# Side-chain recognition between a minibinder and cytochrome c

The target was cytochrome c from Campylobacterota.

Target sequence: MKKVLLTGVMSLALSVSSLSAYDLKSNMLLLNAELREVQQSFISSDKKGVKDSIQRFAKHANDLLGNQKKFEQMLPKDKQNKSNEAVMSAQIIAHNVQIILDAVENKYNQSGKLRREESQRAYTYIEHACFRCHNIVRDEN

Starting binder sequence: SDELEEARARLKEALGVSPDDAKSEAFDLAFLPDHNADDIQAFLEEFNQQSPEGKEKFRSRFRRLLRRKVAASS

A model of the two together, with the target as the first chain:
Amino acid sequence: MKKVLLTGVMSLALSVSSLSAYDLKSNMLLLNAELREVQQSFISSDKKGVKDSIQRFAKHANDLLGNQKKFEQMLPKDKQNKSNEAVMSAQIIAHNVQIILDAVENKYNQSGKLRREESQRAYTYIEHACFRCHNIVRDEN
Amino acid sequence: SDELEEARARLKEALGVSPDDAKSEAFDLAFLPDHNADDIQAFLEEFNQQSPEGKEKFRSRFRRLLRRKVAASS
């Protein structure tokens, strides 16, 4: 019983205080798939789908990228100096998510054409910010 | 290529995606342009080392995503 408790405590401490390359890779895999849900919603002109998918993506992206120290812990040692790029990408994503949400909600009473064009352009900025993070994780040269 | 298709098949098996399932098609469409064989193999090496709880946590999140993708397809 005491031996099992000590093993369990050590495992819990590692789970709570450690972030790993697996955490980054698994979250990037999910985040990439979530971004494709956003893209599909735009392509199919599904306004509710755009709102729902961008909110899911944005929350996840901020959780992964919005804390420089947390993101730094998941990087390989030779790439930890690139953690500020993750925070910059998170800021670009958050800004453009708000543009998309404002357009979907017709917050500024603009034409449907203008709202569509602005939200589609904002999506391209989000996609570019994601490529920057993907390149940090994957690019080894 | 054969290496990529083999890696994708192993990833589907690890995540509980049946090849005959509508989720298999959604998986292919969601991942086809994004990940090469080396990326998939690197992920699988680390995924297979996770606890059963850690594996199931990821599978659960991923299955939810695939169910949404299948539901969006006509």

Every binding outcome here was computed from a predicted structure, and nothing was measured.

## 1. L65A/R68K

Both changes lay in binder helix 4. Leu65 rested against the target's Ala33 and Glu34, while Arg68 formed a salt bridge with target Glu37, close to the like charge of target Arg56. L65A/R68K was a large predicted loss for binding relative to the start. No reliable binding mode emerged. Lost nonpolar bulk, a poorer salt bridge or both may have been responsible.

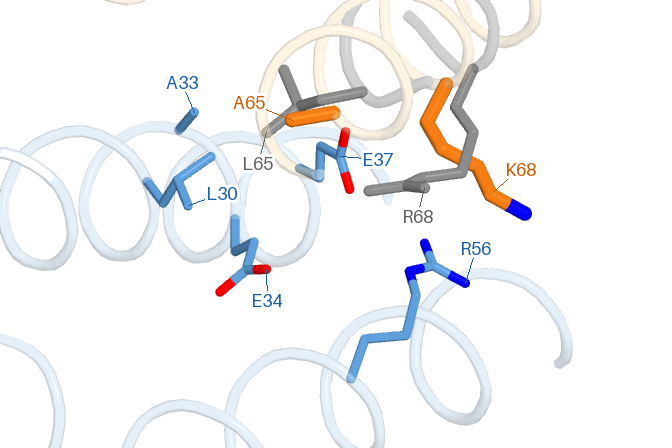
L65A/R68K near target Ala33, Glu34, Glu37 and Arg56, with old side chains gray, new ones orange and target residues blue. These views use one predicted model apiece and draw its polar contacts as dashes; the text follows the consensus of the predictions, so the two can differ.

## 2. A42W/R68M

Binder Ala42, in helix 3, had no consistent partner, whereas Arg68 paired with target Glu37. Following A42W/R68M, the target was expected to be bound far worse than by the starting design. The binder's placement became uncertain. Methionine cannot form a salt bridge, a plausible cause, although the bulky tryptophan may also have interfered.

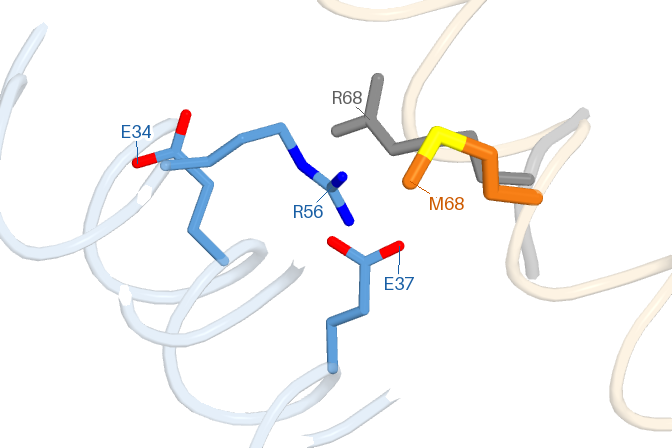
R68M beside target Glu34, Glu37 and Arg56.

## 3. R68Q

This mutant altered only binder Arg68, the partner of target Glu37. With R68Q, predicted binding went down sharply, and no dependable complex was obtained. Glutamine is polar but shorter and uncharged, which suggested that arginine's reach and charge outweighed any repulsion from target Arg56.

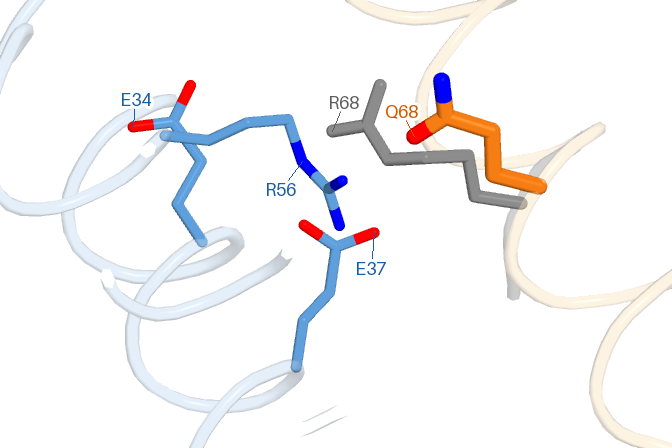
R68Q laid onto the earlier design's pose, with target Glu34, Glu37 and Arg56.

## 4. E46W/F47M

In binder helix 3, Glu46 lay against target Tyr22 and Lys25, hydrogen-bonding to the backbone of the first and forming a salt bridge with the second. Binder Phe47 touched the same tyrosine. Carrying E46W/F47M, the binder was predicted to attach far less firmly, and its position was unresolved. Giving up a charge pair and an aromatic contact together probably cost too much.

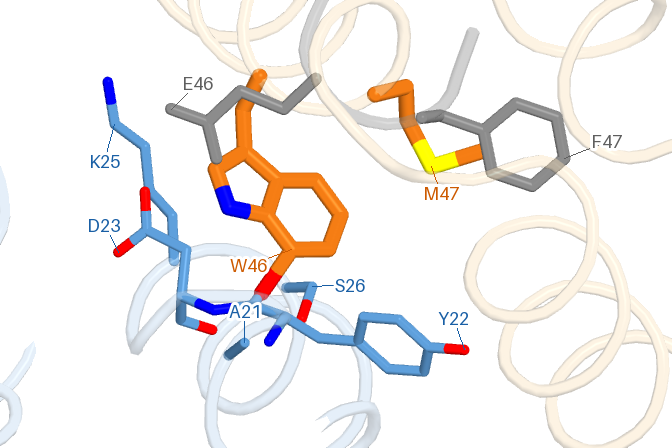
E46W/F47M near target Tyr22, Lys25 and Ser26.

## 5. L29Q/F62L

The binder's Leu29, in helix 2, grazed target Arg36, and its Phe62, in helix 4, leaned on target Leu30. With L29Q/F62L included, the binder was expected to outbind the start, and it became the best design so far.

Binder Gln29 made a backbone hydrogen bond with target Arg36, Leu62 only brushed target Leu30, and binder Glu46 lost its hydrogen bond to target Tyr22. These contacts did not clearly explain the gain, and neither change could be credited alone.

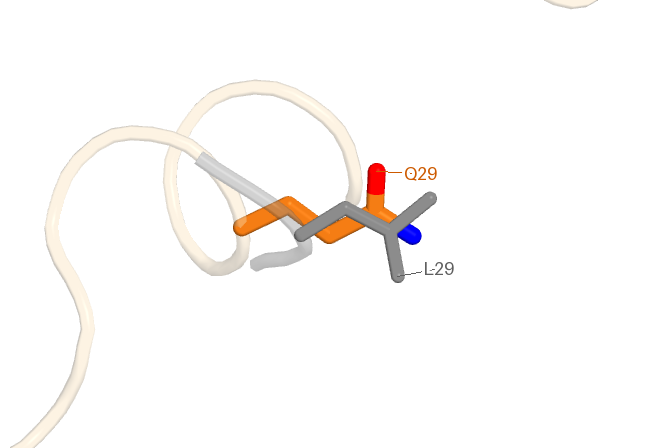
L29Q, with no target residue close enough to be drawn.

## 6. Q50Y

Gln50, in a binder loop, sat against target Tyr22. Q50Y was likely a major setback for predicted binding, compared with the best design so far. The mutant could not be placed with confidence. Although two tyrosines can stack, this site may have lacked the room or geometry for another ring.

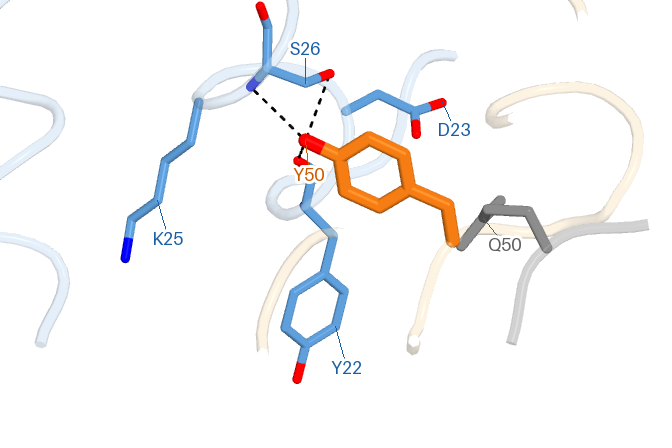
Q50Y near target Tyr22, Asp23, Lys25 and Ser26.

## 7. Q50N/R61V

Binder Gln50 touched target Tyr22. Arg61, in binder helix 4, lay on target Leu30 and at this stage hydrogen-bonded to target Asn27 and His60. Q50N/R61V was a heavy loss for modelled binding and gave no trustworthy pose. Both side chains became shorter, and valine's cannot hydrogen-bond, so either position may have lost hold of its partners.

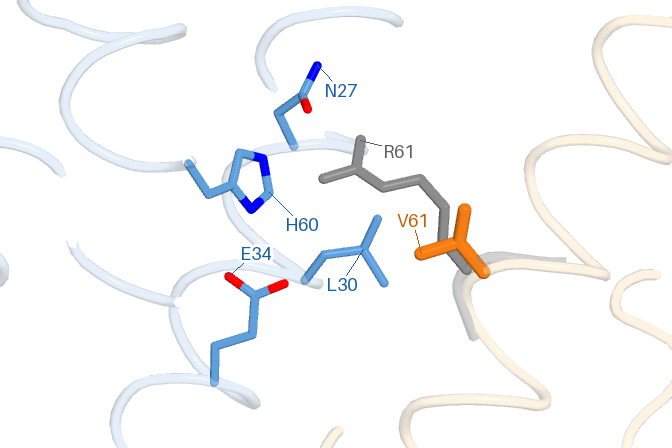
R61V laid onto the earlier design's pose, with target Asn27, Leu30, Glu34 and His60.

## 8. Q29E

Binder Gln29 shared a backbone hydrogen bond with target Arg36. Following Q29E, the target was predicted to be bound about as well as by the best design so far, which was retained. Glutamate found no lasting contact, even with that arginine. The hydrogen bond had apparently contributed little.

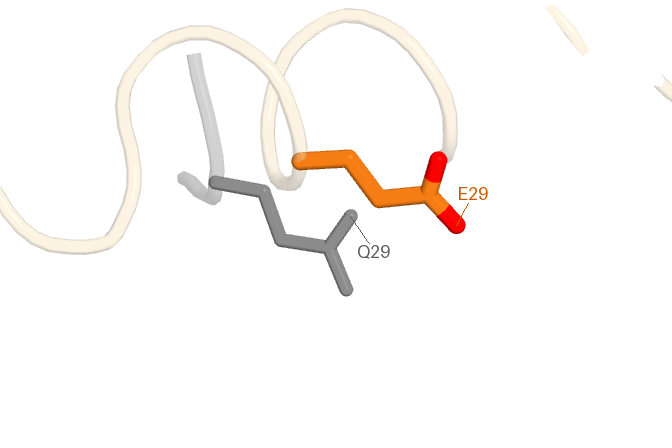
Q29E, with no target residue near enough to be shown.

## 9. L32V/K69V

Leu32, in a binder loop, rested on target Arg36, while Lys69, in binder helix 4, had no regular partner in the best design so far. With L32V/K69V, predicted binding went up, and both changes were carried forward.

The binder shifted on the target. Its Val32 met target His134, and its Val69 packed against target Arg36 and Glu37. Binder Ala30 reached target Ala33, and binder His35 gained packing and a hydrogen bond with target His134. In exchange, binder Phe43 left target Leu29, and binder Arg61 lost its hydrogen bonds to target Asn27 and His60. The compact valines may have allowed a better overall fit, though their contributions could not be separated.

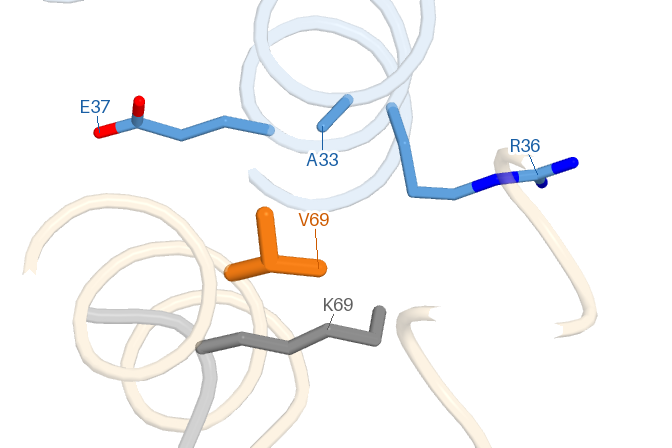
K69V beside target Ala33, Arg36 and Glu37.

## 10. Q50W/A72D

Binder Gln50 still touched target Tyr22. Ala72, in binder helix 4, lay against target Gln40 and made a backbone hydrogen bond with target Ser44. Carrying Q50W/A72D, the binder was expected to attach much less firmly, and no clear binding mode remained. Tryptophan may have crowded its site, as suspected for Q50Y, and aspartate may have been too polar for a close approach.

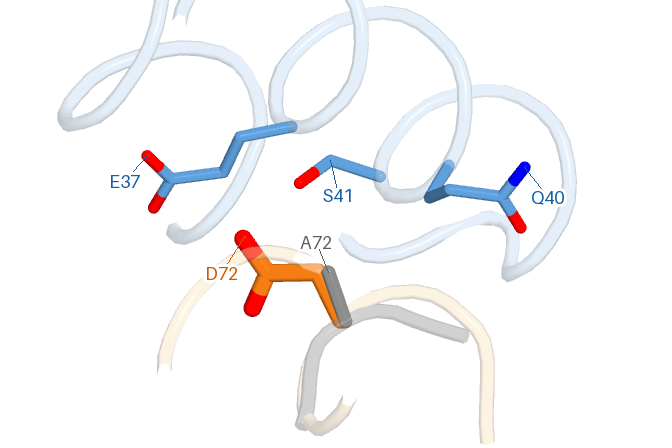
A72D laid onto the earlier design's pose, with target Glu37, Gln40 and Ser41.

## 11. A30I/E46W

Ala30, in binder helix 2, touched target Ala33 and had a backbone hydrogen bond with target Asn32. Binder Glu46 contacted target Tyr22 and paired with target Lys25. With A30I/E46W included, the binder was predicted to fall far short of the best design so far. Its pose was indeterminate. This second failure involving E46W cast suspicion on the lost salt bridge, although neither mutant isolated that change.

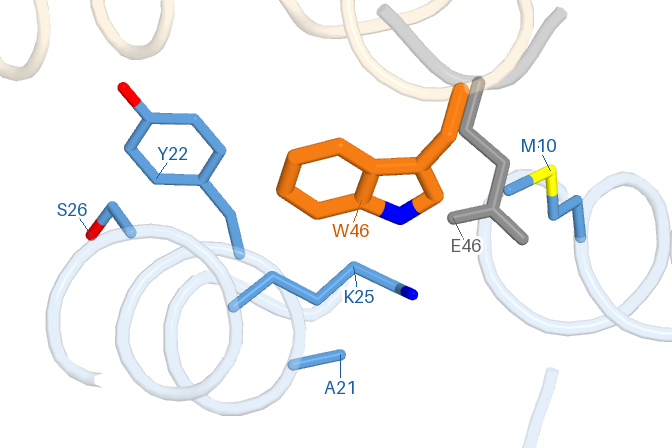
E46W near target Ala21, Tyr22, Lys25 and Ser26.

## 12. A30N

Here the only change was to binder Ala30, whose methyl group faced target Ala33. A30N was likely a setback for predicted binding.

Asparagine kept the alanine's contacts and added one with target Arg36, and binder Phe43 regained target Leu29. However, target His134 lost its packing with binder Val32 and its hydrogen bond with binder His35, and binder Asp34 lost a salt bridge to target Arg138. The larger residue seemed to fit at the expense of the adjoining loop.

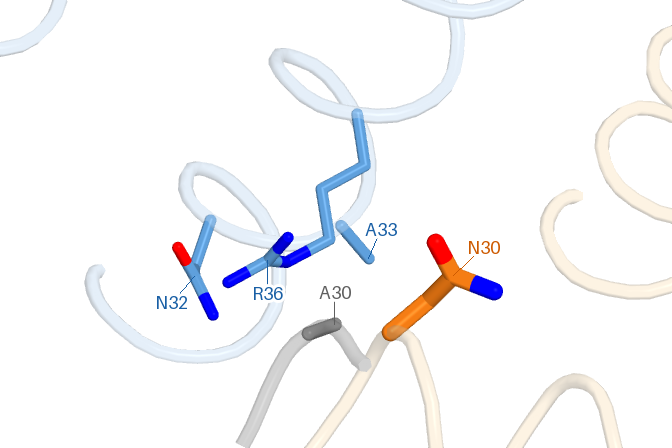
A30N beside target Asn32, Ala33 and Arg36.

## 13. F58H/L65N

In binder helix 4, Phe58 covered the target's Ser26, Leu29 and Leu30, and Leu65 covered the target's Leu30, Ala33 and Glu34. F58H/L65N was a severe loss for computed binding, leaving no convincing complex. Polar side chains pay to shed water, and this largely nonpolar patch probably offered little in return.

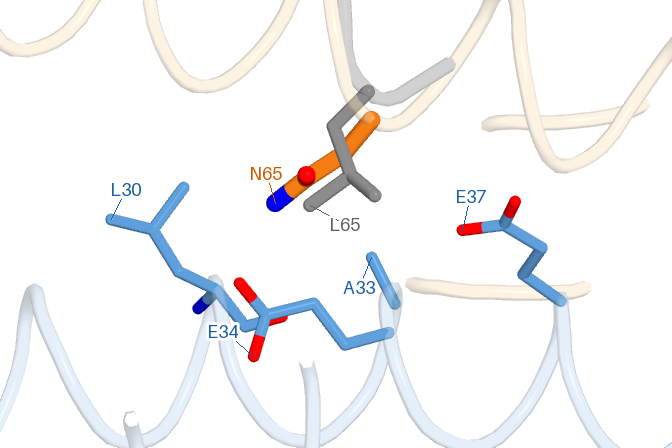
L65N laid onto the earlier design's pose, with target Leu30, Ala33, Glu34 and Glu37.

## 14. F43N/E46D

Phe43, in binder helix 3, spanned target Tyr22, Lys25 and Ser26, while binder Glu46 touched that tyrosine and paired with that lysine. Following F43N/E46D, the target was expected to be bound far worse than by the best design so far. No contacts could be assigned reliably. Aspartate preserved the charge, so the missing ring, the acid's shorter reach or both were likely causes.

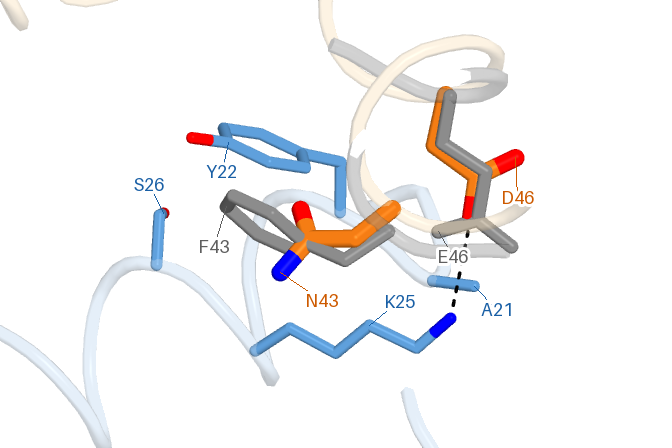
F43N/E46D near target Ala21, Tyr22, Lys25 and Ser26.

## 15. Q29L/H35R

Binder Gln29 now lay against target Arg36, and the binder's loop residue His35 touched and hydrogen-bonded to target His134. With Q29L/H35R, predicted binding stayed roughly level, and neither change was kept. The restored leucine skimmed target Arg36, and the new arginine scarcely reached target Arg138. Unless the two effects cancelled, the former contacts were dispensable.

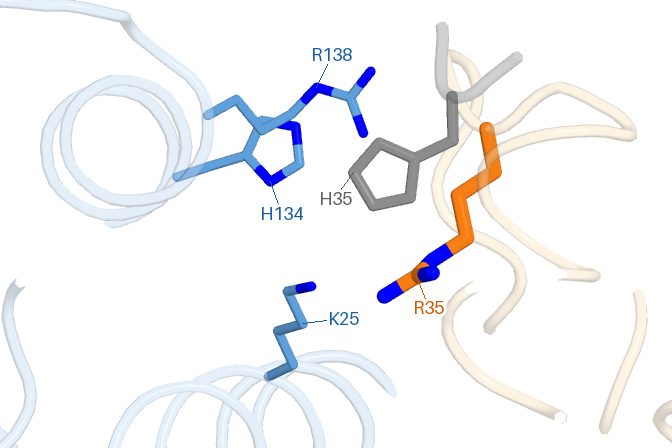
H35R near target Lys25, His134 and Arg138.

## 16. F58W

Binder Phe58 lay across the target's Ser26, Leu29 and Leu30. Carrying F58W, the binder was modelled as attaching less firmly. Tryptophan touched the same residues, so the contacts did not explain the decline. Its larger ring may have matched the surface less closely.

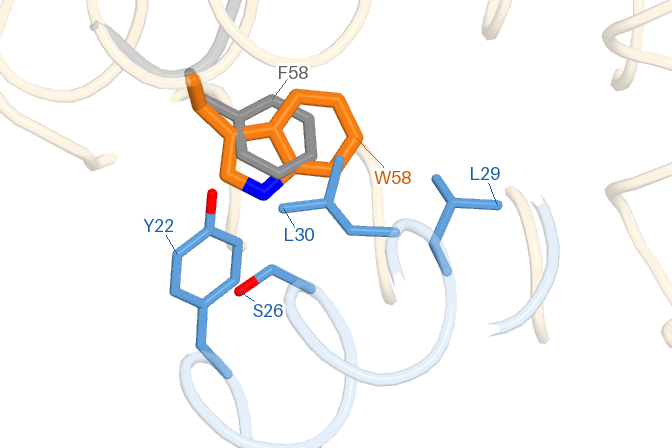
F58W beside target Tyr22, Ser26, Leu29 and Leu30.

## 17. F31L

Phe31, in binder helix 2, rested on the target's Leu29. With F31L included, the binder was predicted to outbind the best design so far, and it took that design's place. The new leucine made only glancing contact with target Leu29 and Asn32, but binder Phe43 recovered its packing against target Leu29. Removing one ring may have let another settle more closely.

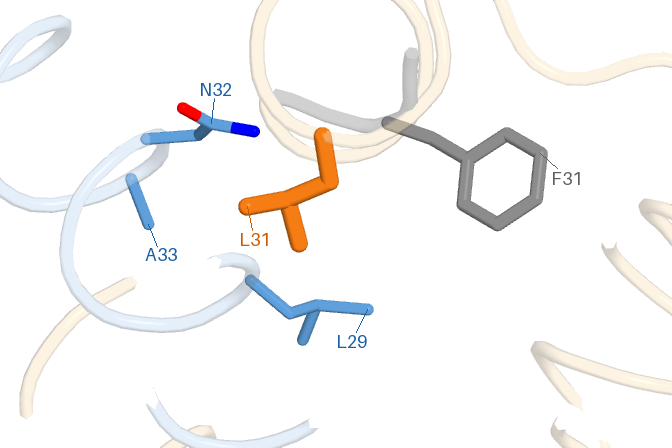
F31L beside target Leu29, Asn32 and Ala33.

## 18. D34R/V69R

Asp34, in a binder loop, had a backbone hydrogen bond with target Arg138, and binder Val69 sat against target Arg36 and Glu37. D34R/V69R was likely a step backward for predicted binding and was not kept.

Binder Arg34 found no stable partner, and Arg69 merely grazed target Arg36. Binder Arg61 regained hydrogen bonds to target Asn27 and His60, but the binder's Gln29, Phe58 and Leu62 lost packing with the target's Arg36, Leu29 and Leu30, respectively. Added positive charge near target arginines may have displaced the binder.

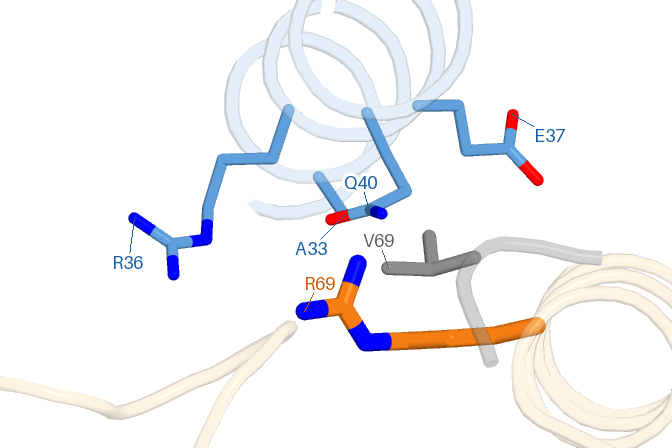
V69R near target Ala33, Arg36, Glu37 and Gln40.

## The final design and the target's preferences

Mutant 17 was the best overall. It carried L29Q/F31L/L32V/F62L/K69V and was predicted to bind far better than the start, with a confidently modelled interface.

Final binder sequence: SDELEEARARLKEALGVSPDDAKSEAFDQALVPDHNADDIQAFLEEFNQQSPEGKEKFRSRLRRLLRRVVAASS

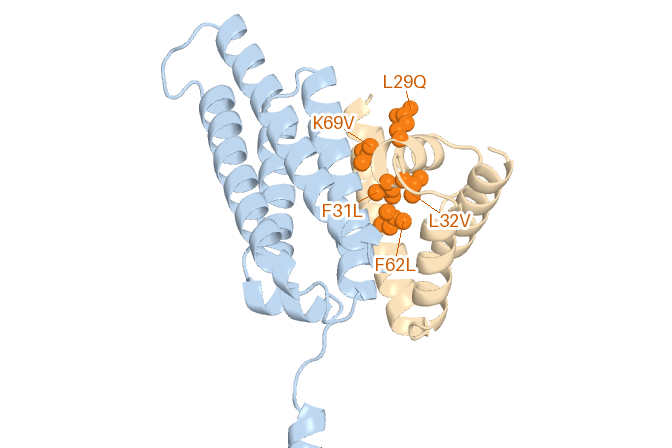
The final complex, with the target pale blue, the binder pale orange and side chains that differ from the start as orange spheres.

The predictions favored nonpolar cover for the target's Leu29, Leu30 and Ala33, supplied by binder residues including Phe43, Phe58 and Leu65. Salt bridges flanked this patch, joining binder Glu46 to target Lys25 and binder Arg68 to target Glu37, while binder Phe47 and Gln50 met target Tyr22. Single changes supported arginine at binder position 68, glutamine at 50, phenylalanine at 58 and alanine at 30. The evidence for positions 43, 46, 47 and 65 came only from paired changes.

Elsewhere on the binder, the predictions favored modest size: leucine at 31 and, as parts of paired changes, leucine at 62 and valines at 32 and 69. Positions 29 and 35 appeared tolerant. The models argued against making the central nonpolar residues polar, disturbing either flanking salt bridge, enlarging binder residues 30, 50 or 58, and placing arginines at both 34 and 69, near the target's own Arg138 and Arg36.